# Mutating a nanobody against a DUF600 family protein

The target is a DUF600 family protein from Eubacteriales, or possibly one domain of it. Its site spans helices and strands, with an acidic stretch and a hydrophobic patch.

Target sequence: MKGFEDAFTDLQAEFVSLCMEYTNGNVDKIYIYIYQDTSQKMFNAIFVKGNDVIPAGNFADDEASDEFLSIGTKDINKLVELCDSYQQKCPNEYKLEFDVATHKFDASYRYDNYTKSGISPVSELMSWYGEIKKMV

Starting nanobody: QVQLVESGGGMVQPGGSLRLSCAASGFTFSSMAMSWVRRAPGKGPEWVSTISRDGDYINYADSVKGRFTISRDNAKNTLYLQMNSLKPEDTALYYCAALQGWDNIVHWGQGTQVTVSS

The predicted pose of the binder on its target:
Amino acid sequence: MKGFEDAFTDLQAEFVSLCMEYTNGNVDKIYIYIYQDTSQKMFNAIFVKGNDVIPAGNFADDEASDEFLSIGTKDINKLVELCDSYQQKCPNEYKLEFDVATHKFDASYRYDNYTKSGISPVSELMSWYGEIKKMV
Amino acid sequence: QVQLVESGGGMVQPGGSLRLSCAASGFTFSSMAMSWVRRAPGKGPEWVSTISRDGDYINYADSVKGRFTISRDNAKNTLYLQMNSLKPEDTALYYCAALQGWDNIVHWGQGTQVTVSS
């Protein structure tokens, strides 16, 4: 049986694979935002190509971007189910970073028992967008 | 290809007015709910207002109710924010955003700066 950390990392890599498929690998860096609690789930991403910081929804046409965001949002259930099956606490918030050229992957997590009042996923994503823009 | 271009920002005295515009291209503007979001210096983003795709549902943050009016012109693919009775607290970078449902942001622009100072 695969250990939790390996299964958890593999599942997060599936979100990177989704982004790689969506962009055809034609970006330099991928930033993935995942939020979940009992009331809501949100998947989104930000791409860097050269000096451009591109919201995932701006990257392709309406049909492709809607499908991309919908698939990623539904796939959040897999993370929750995995954590539950291993009796591990599931993060409320994931910030995943992937460098396309070097294959460097970084993840940070936030755990919060009072999710309604403590985290606004849209606000956190927009804040992260602002930070990413400063780095390019 | 998708673009949201905000304009109409500038410097204004307290009590003044500004009208922001957001020109949309590269997506079906009329099928999306639209929002204004603002970021004050050194602070996180704050939701300002949302308008449904036909304009029949509108909501505002408490901090701007009665002073700001969101509207849209689907024939021109343009979102607007009329800002009256401006306060120094309204100083921020204002972003135009297109939404997927209530919980996700799909498109957003680079923002237009509004500065309210005496």

Numbering is sequential along each chain, without an antibody scheme. Initially, the binder's CDR1 loop meets target Asp62, its CDR3 loop reaches the target strand around Asn44, and its framework covers target Met126.

All structures and outcomes here are computed, so experiments might show something different. Each trial mutates the reference, meaning the best design so far.

## Asp103Asn

Is the Asp103Asn version a better binder than the starting design?

No, it is predicted to be poorer. In CDR3, Asp103 only grazes target Gln40, Met42 and Val122. Asparagine keeps the shape and removes the charge, yet the variant cannot be placed reliably on the target. Such faint contacts do not explain the loss.

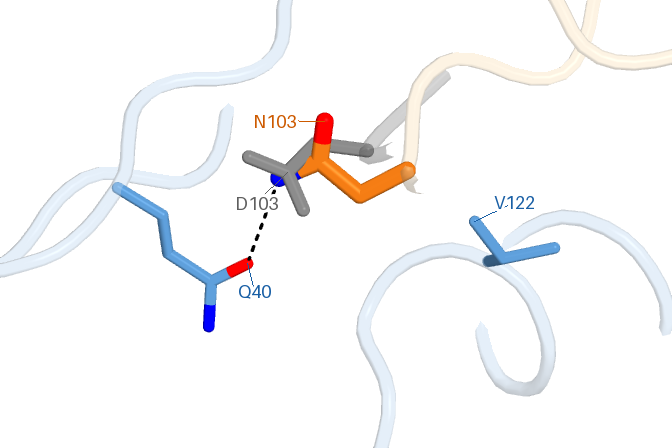
Asp103Asn is shown near target Gln40 and Val122, with the old side chain gray, the new one orange and target residues blue. These views use one predicted model apiece and draw its polar contacts as dashes; the text goes by what most predictions agree on, which may be fewer bonds.

## Phe27Tyr/Ser31Arg/Met32Tyr

Does Phe27Tyr/Ser31Arg/Met32Tyr retain less affinity than the reference?

No, it is predicted to hold far more, and it becomes the reference. In CDR1, Ser31 and Met32 have no lasting contacts. Arg31 forms salt bridges with target Asp62, Glu63 and Asp66, while Tyr32 lies against both aspartates and hydrogen-bonds to Asp66. Position 27 skims target Asp62 either way. Complementing this acidic helix probably helps, though this trial cannot divide the credit.

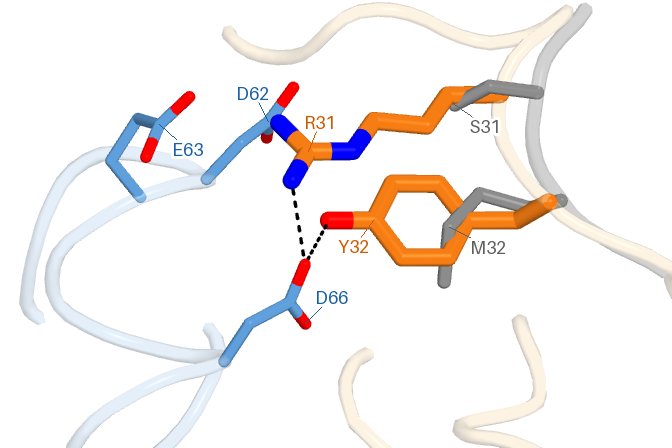
Ser31Arg and Met32Tyr are shown with target Asp62, Glu63 and Asp66.

## Asn104Gly

Is Asn104Gly neutral for binding?

No, it is predicted to be highly detrimental. In CDR3, Asn104 rests on target Met42 and hydrogen-bonds to target Asn44 and the Phe43 backbone. Glycine leaves no dependable pose, probably because it removes these anchors and loosens the loop.

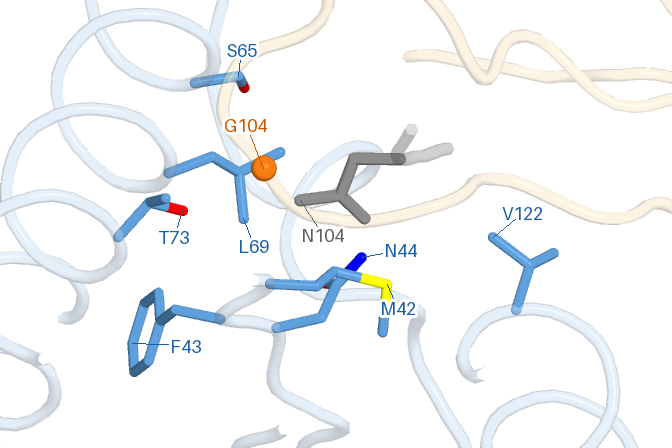
Asn104Gly is overlaid on the earlier pose near target Met42, Phe43 and Asn44.

## His107Tyr

Would His107Tyr bind better or worse than the reference?

Worse, by prediction. In CDR3, His107 hydrogen-bonds to target Asn58 and the Gly57 backbone. Tyrosine touches both residues and target Asp62 but makes neither bond, and binder Arg31 loses its salt bridge to target Asp66. Packing seems a poor substitute for these polar contacts.

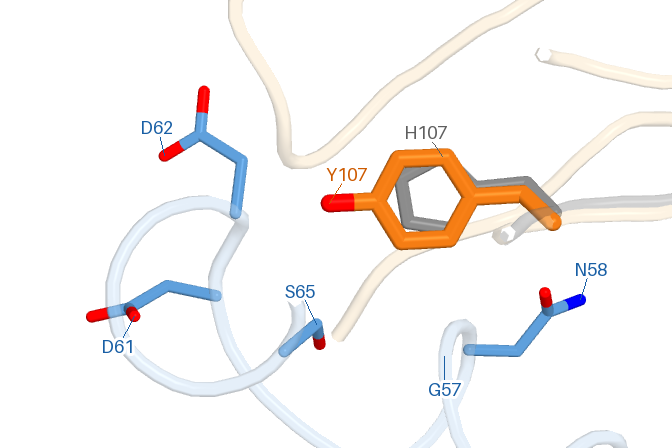
His107Tyr is shown with target Gly57, Asn58 and Asp62.

## Tyr27Phe

Would Tyr27Phe strengthen the binder's grip?

No, predicted binding stays roughly where it was, and Tyr27 remains. Either ring just brushes target Asp62, though a few contacts shift elsewhere. The hydroxyl appears dispensable, suggesting that the earlier CDR1 gain comes from position 31, 32 or both.

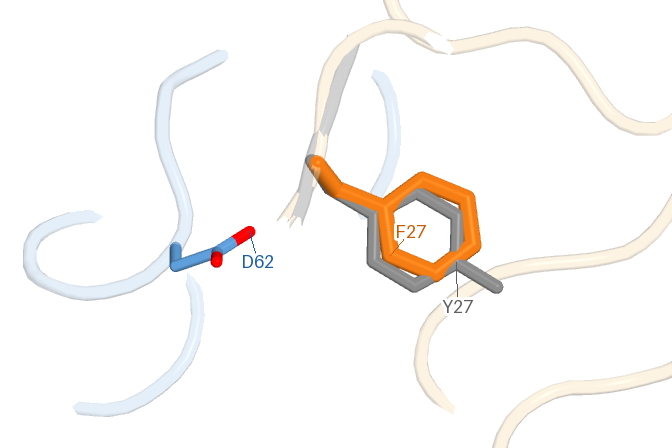
Tyr27Phe is shown beside target Asp62.

## Val106Tyr

Is Val106Tyr expected to keep, gain or lose binding?

It is expected to lose a great deal. In CDR3, Val106 sits against target Leu69 and shares a backbone hydrogen bond with target Gly57. The variant has no convincing placement, suggesting too little room for a large ring.

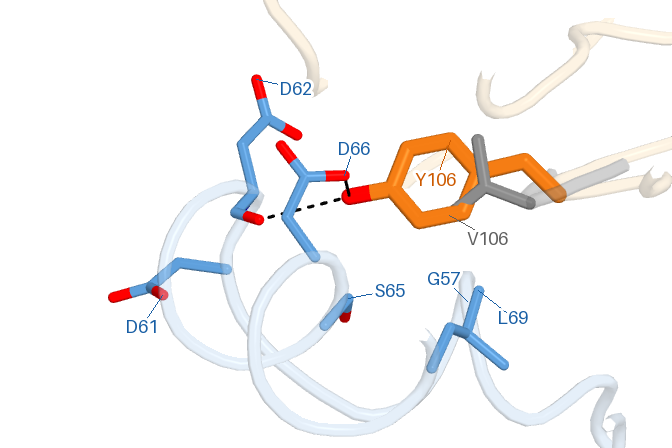
Val106Tyr is shown with target Gly57, Ser65 and Leu69.

## Tyr32Arg

Does Tyr32Arg make a better binder than the reference?

Yes, it is predicted to, and it is carried forward. Arginine replaces tyrosine's packing and hydrogen bond with salt bridges to target Asp62 and Asp66. Target Asp62 also gains a hydrogen bond from binder His107, while losing its bonds to binder Thr28 and Arg31. The new charge pairing plausibly outweighs those losses.

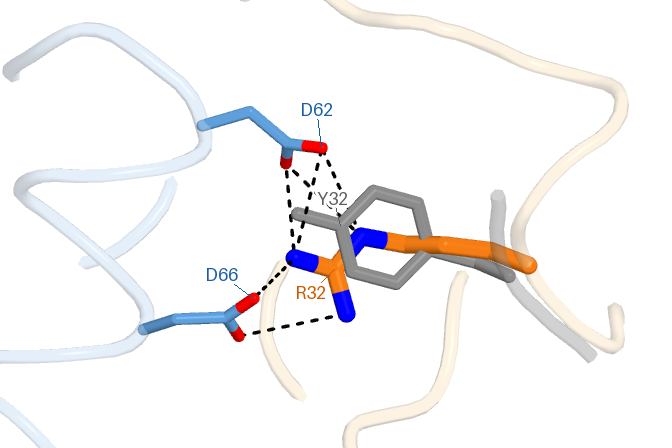
Tyr32Arg is shown with target Asp62 and Asp66.

## Arg32Glu/Val106Ser/His107Asp

Does Arg32Glu/Val106Ser/His107Asp retain less affinity than the reference?

Yes, its predicted affinity is far lower. The mutations replace Arg32's salt bridges, Val106's nonpolar contact with target Leu69 and His107's hydrogen bonds, and no reliable pose emerges. Two new carboxylates probably repel the acidic helix, but the individual effects cannot be separated.

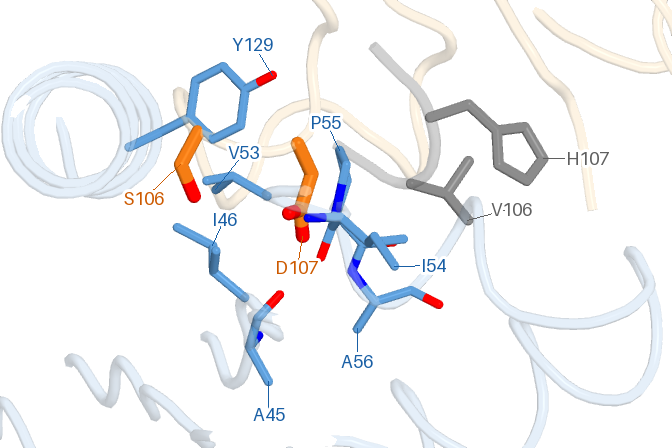
His107Asp and Val106Ser are overlaid on the earlier pose, with target Ile46, Pro55 and Tyr129 among the residues drawn.

## Asn104Met

Is Asn104Met neutral as far as binding goes?

No, it is computed to be detrimental. Methionine cannot reproduce asparagine's hydrogen bonds to the target strand and only grazes target Met42, Leu69 and Thr73. Binder Gln100 also loses contacts with the acidic helix. New framework contacts apparently do not compensate.

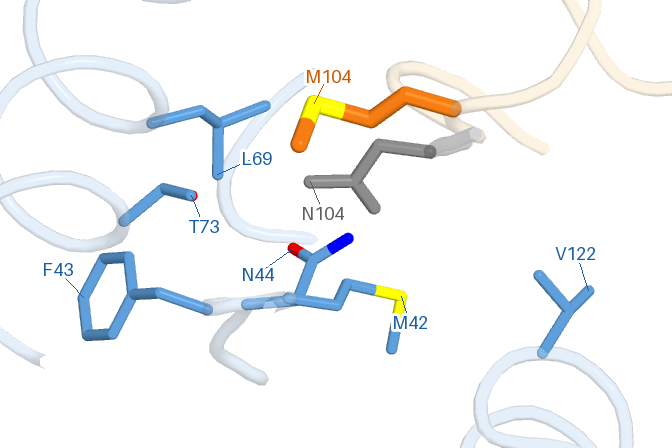
Asn104Met is shown with target Met42, Asn44, Leu69 and Thr73.

## Asn104Phe

Would Asn104Phe bind better or worse than the reference?

It is predicted to bind worse. Phenylalanine still leans on target Met42, but the bonds to target Phe43 and Asn44 disappear, and binder Gln100 again loses contacts. Glycine, methionine and phenylalanine all lack asparagine's side-chain amide, which is probably what this position needs.

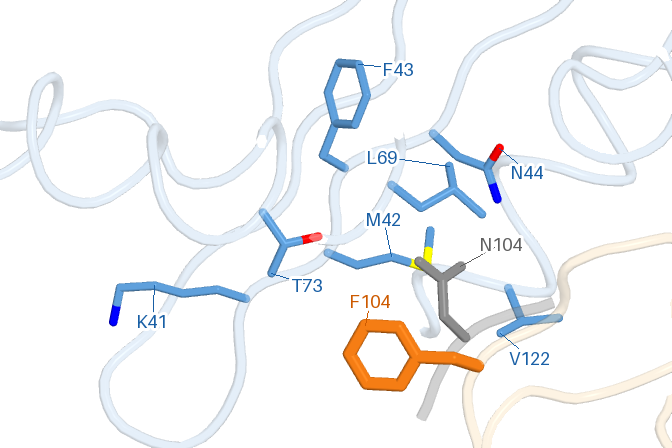
Asn104Phe is shown with target Met42, Phe43 and Asn44.

## Gln100Tyr/Asn104Gly/Val106Tyr

Would Gln100Tyr/Asn104Gly/Val106Tyr strengthen the grip?

No, it greatly weakens the modelled grip. In the reference, Gln100 of CDR3 hydrogen-bonds to target Asp66 and Ser70, while the variant's placement is uncertain. Asn104Gly and Val106Tyr each fare badly alone and could account for the loss, so this says little about Tyr100.

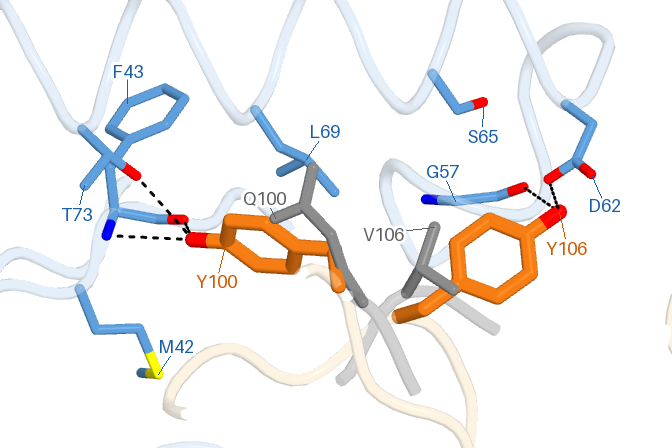
Gln100Tyr and Val106Tyr are shown with target Met42, Gly57 and Leu69.

## Tyr27Lys/Arg32Met/Ile105Tyr

Should Tyr27Lys/Arg32Met/Ile105Tyr keep, gain or lose binding?

A large loss is expected. In the reference, Tyr27 touches target Asp62, Arg32 supplies salt bridges, and Ile105 of CDR3 nestles against target Val122 and Met126. The variant has no trustworthy pose. Lost charge pairing at 32 and crowding at 105 are plausible causes, but neither is isolated.

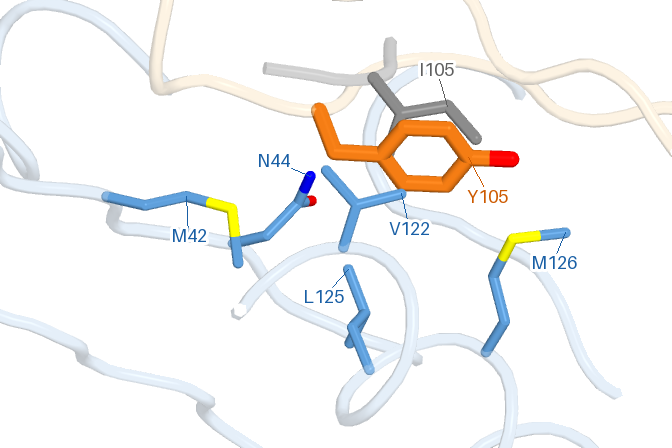
Ile105Tyr is shown with target Asn44, Val122 and Met126.

## Arg32Tyr/Gln100Val/Asp103Asn

Is the Arg32Tyr/Gln100Val/Asp103Asn version a better binder than the reference?

Yes, it is predicted to be better, and all three mutations are kept. Tyr32 trades salt bridges for packing and a hydrogen bond with target Asp66, and binder Thr28 regains its bonds to target Asp62. Val100 gives up glutamine's hydrogen bonds and hardly reaches the helix. Asn103 gains hydrogen bonds to target Gln40 and the Lys41 backbone.

Asp103Asn alone is unfavorable in the starting design, and Tyr32 ranks below Arg32 in their direct comparison, so the benefit seems to depend on context. No single mutation can take the credit.

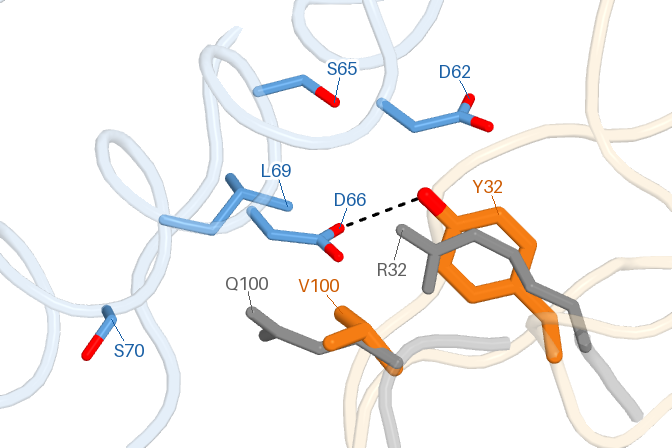
Arg32Tyr and Gln100Val are shown with target Asp62, Asp66, Leu69 and Ser70.

## Arg31Tyr

Does Arg31Tyr retain less affinity than the reference?

Yes, it is predicted to retain far less. Arg31 lies along target Asp62 and forms a salt bridge with target Asp66, whereas tyrosine finds no stable contact. Binder Gln110 also loses its bond to target Lys133. Since serine makes no steady contact here either, arginine's reach and positive charge probably matter.

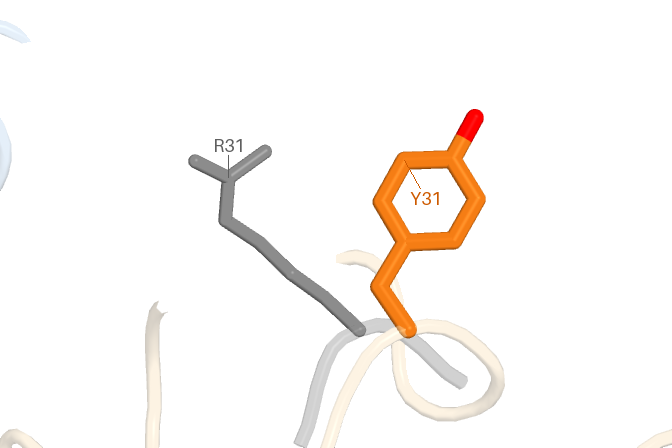
Arg31Tyr is shown with the old binder laid onto the new pose and no target residue close enough to draw.

## Ile105Val

Is Ile105Val a neutral change for binding?

Yes, it is predicted to be about neutral, and Ile105 stays. Valine keeps the backbone hydrogen bond to target Asn44 and the contact with target Val122, but no longer reaches target Met126. That contact seems expendable, perhaps because the framework also covers this methionine.

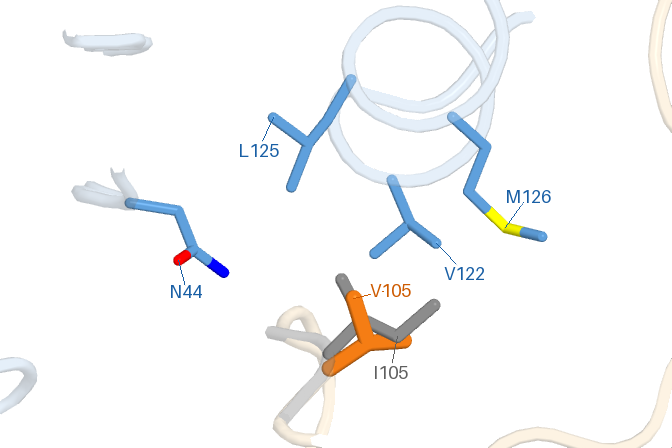
Ile105Val is shown with target Asn44, Val122, Leu125 and Met126.

## Val100Tyr

Would Val100Tyr bind better or worse than the reference?

Better, by prediction, and it becomes the reference. Where valine scarcely meets the helix, tyrosine lies across target Asp66, Leu69 and Ser70 and hydrogen-bonds to the backbone of Asp66 and Ser70. Binder Ile105 also gains contact with target Leu125. A broad ring with a polar tip appears to suit this mixed surface.

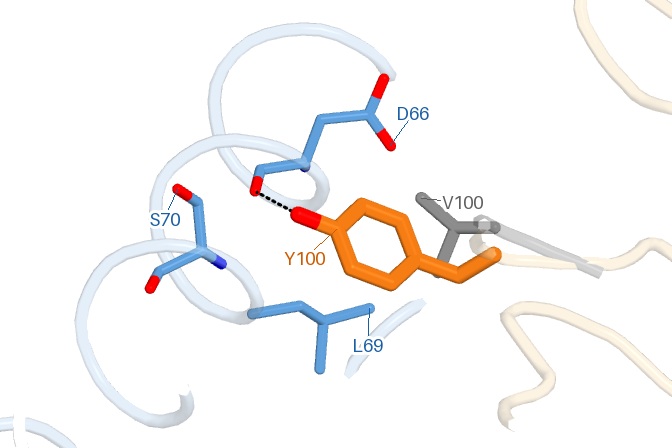
Val100Tyr is shown with target Asp66, Leu69 and Ser70.

## Phe27Tyr/Ser31Arg/Met32Tyr/Gln100Tyr/Asp103Asn

The best design overall carries these five mutations. It is predicted to bind far better than the start, with a confidently modelled interface.

Final sequence: QVQLVESGGGMVQPGGSLRLSCAASGYTFSRYAMSWVRRAPGKGPEWVSTISRDGDYINYADSVKGRFTISRDNAKNTLYLQMNSLKPEDTALYYCAALYGWNNIVHWGQGTQVTVSS

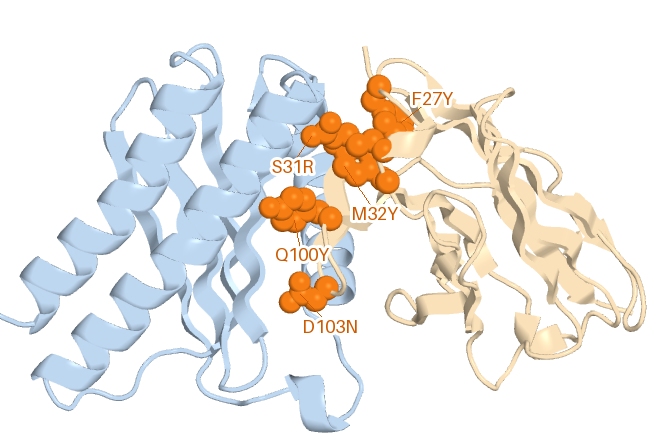
The final complex is shown with the target pale blue, the binder pale orange and side chains that differ from the start as orange spheres.

Against the target's acidic helix, the predictions favor binder Arg31, arginine or tyrosine at 32, and tyrosine over valine at 100. Along the target strand, they favor the hydrogen-bonding amide of binder Asn104, with Asn103 supported only in combination. They also favor compact hydrophobic side chains in CDR3, isoleucine or valine at 105 and valine at 106, followed by a hydrogen-bonding histidine at 107. Either phenylalanine or tyrosine serves at 27. Framework residues Tyr95 and Trp108 cover target Met126, though no trial tests them.

The predictions argue against replacing binder Arg31 or Asn104 and against tyrosine at 106 or 107. On the weaker evidence of combined mutations, they also disfavor bulk at 105 and acidic side chains facing the target's aspartates.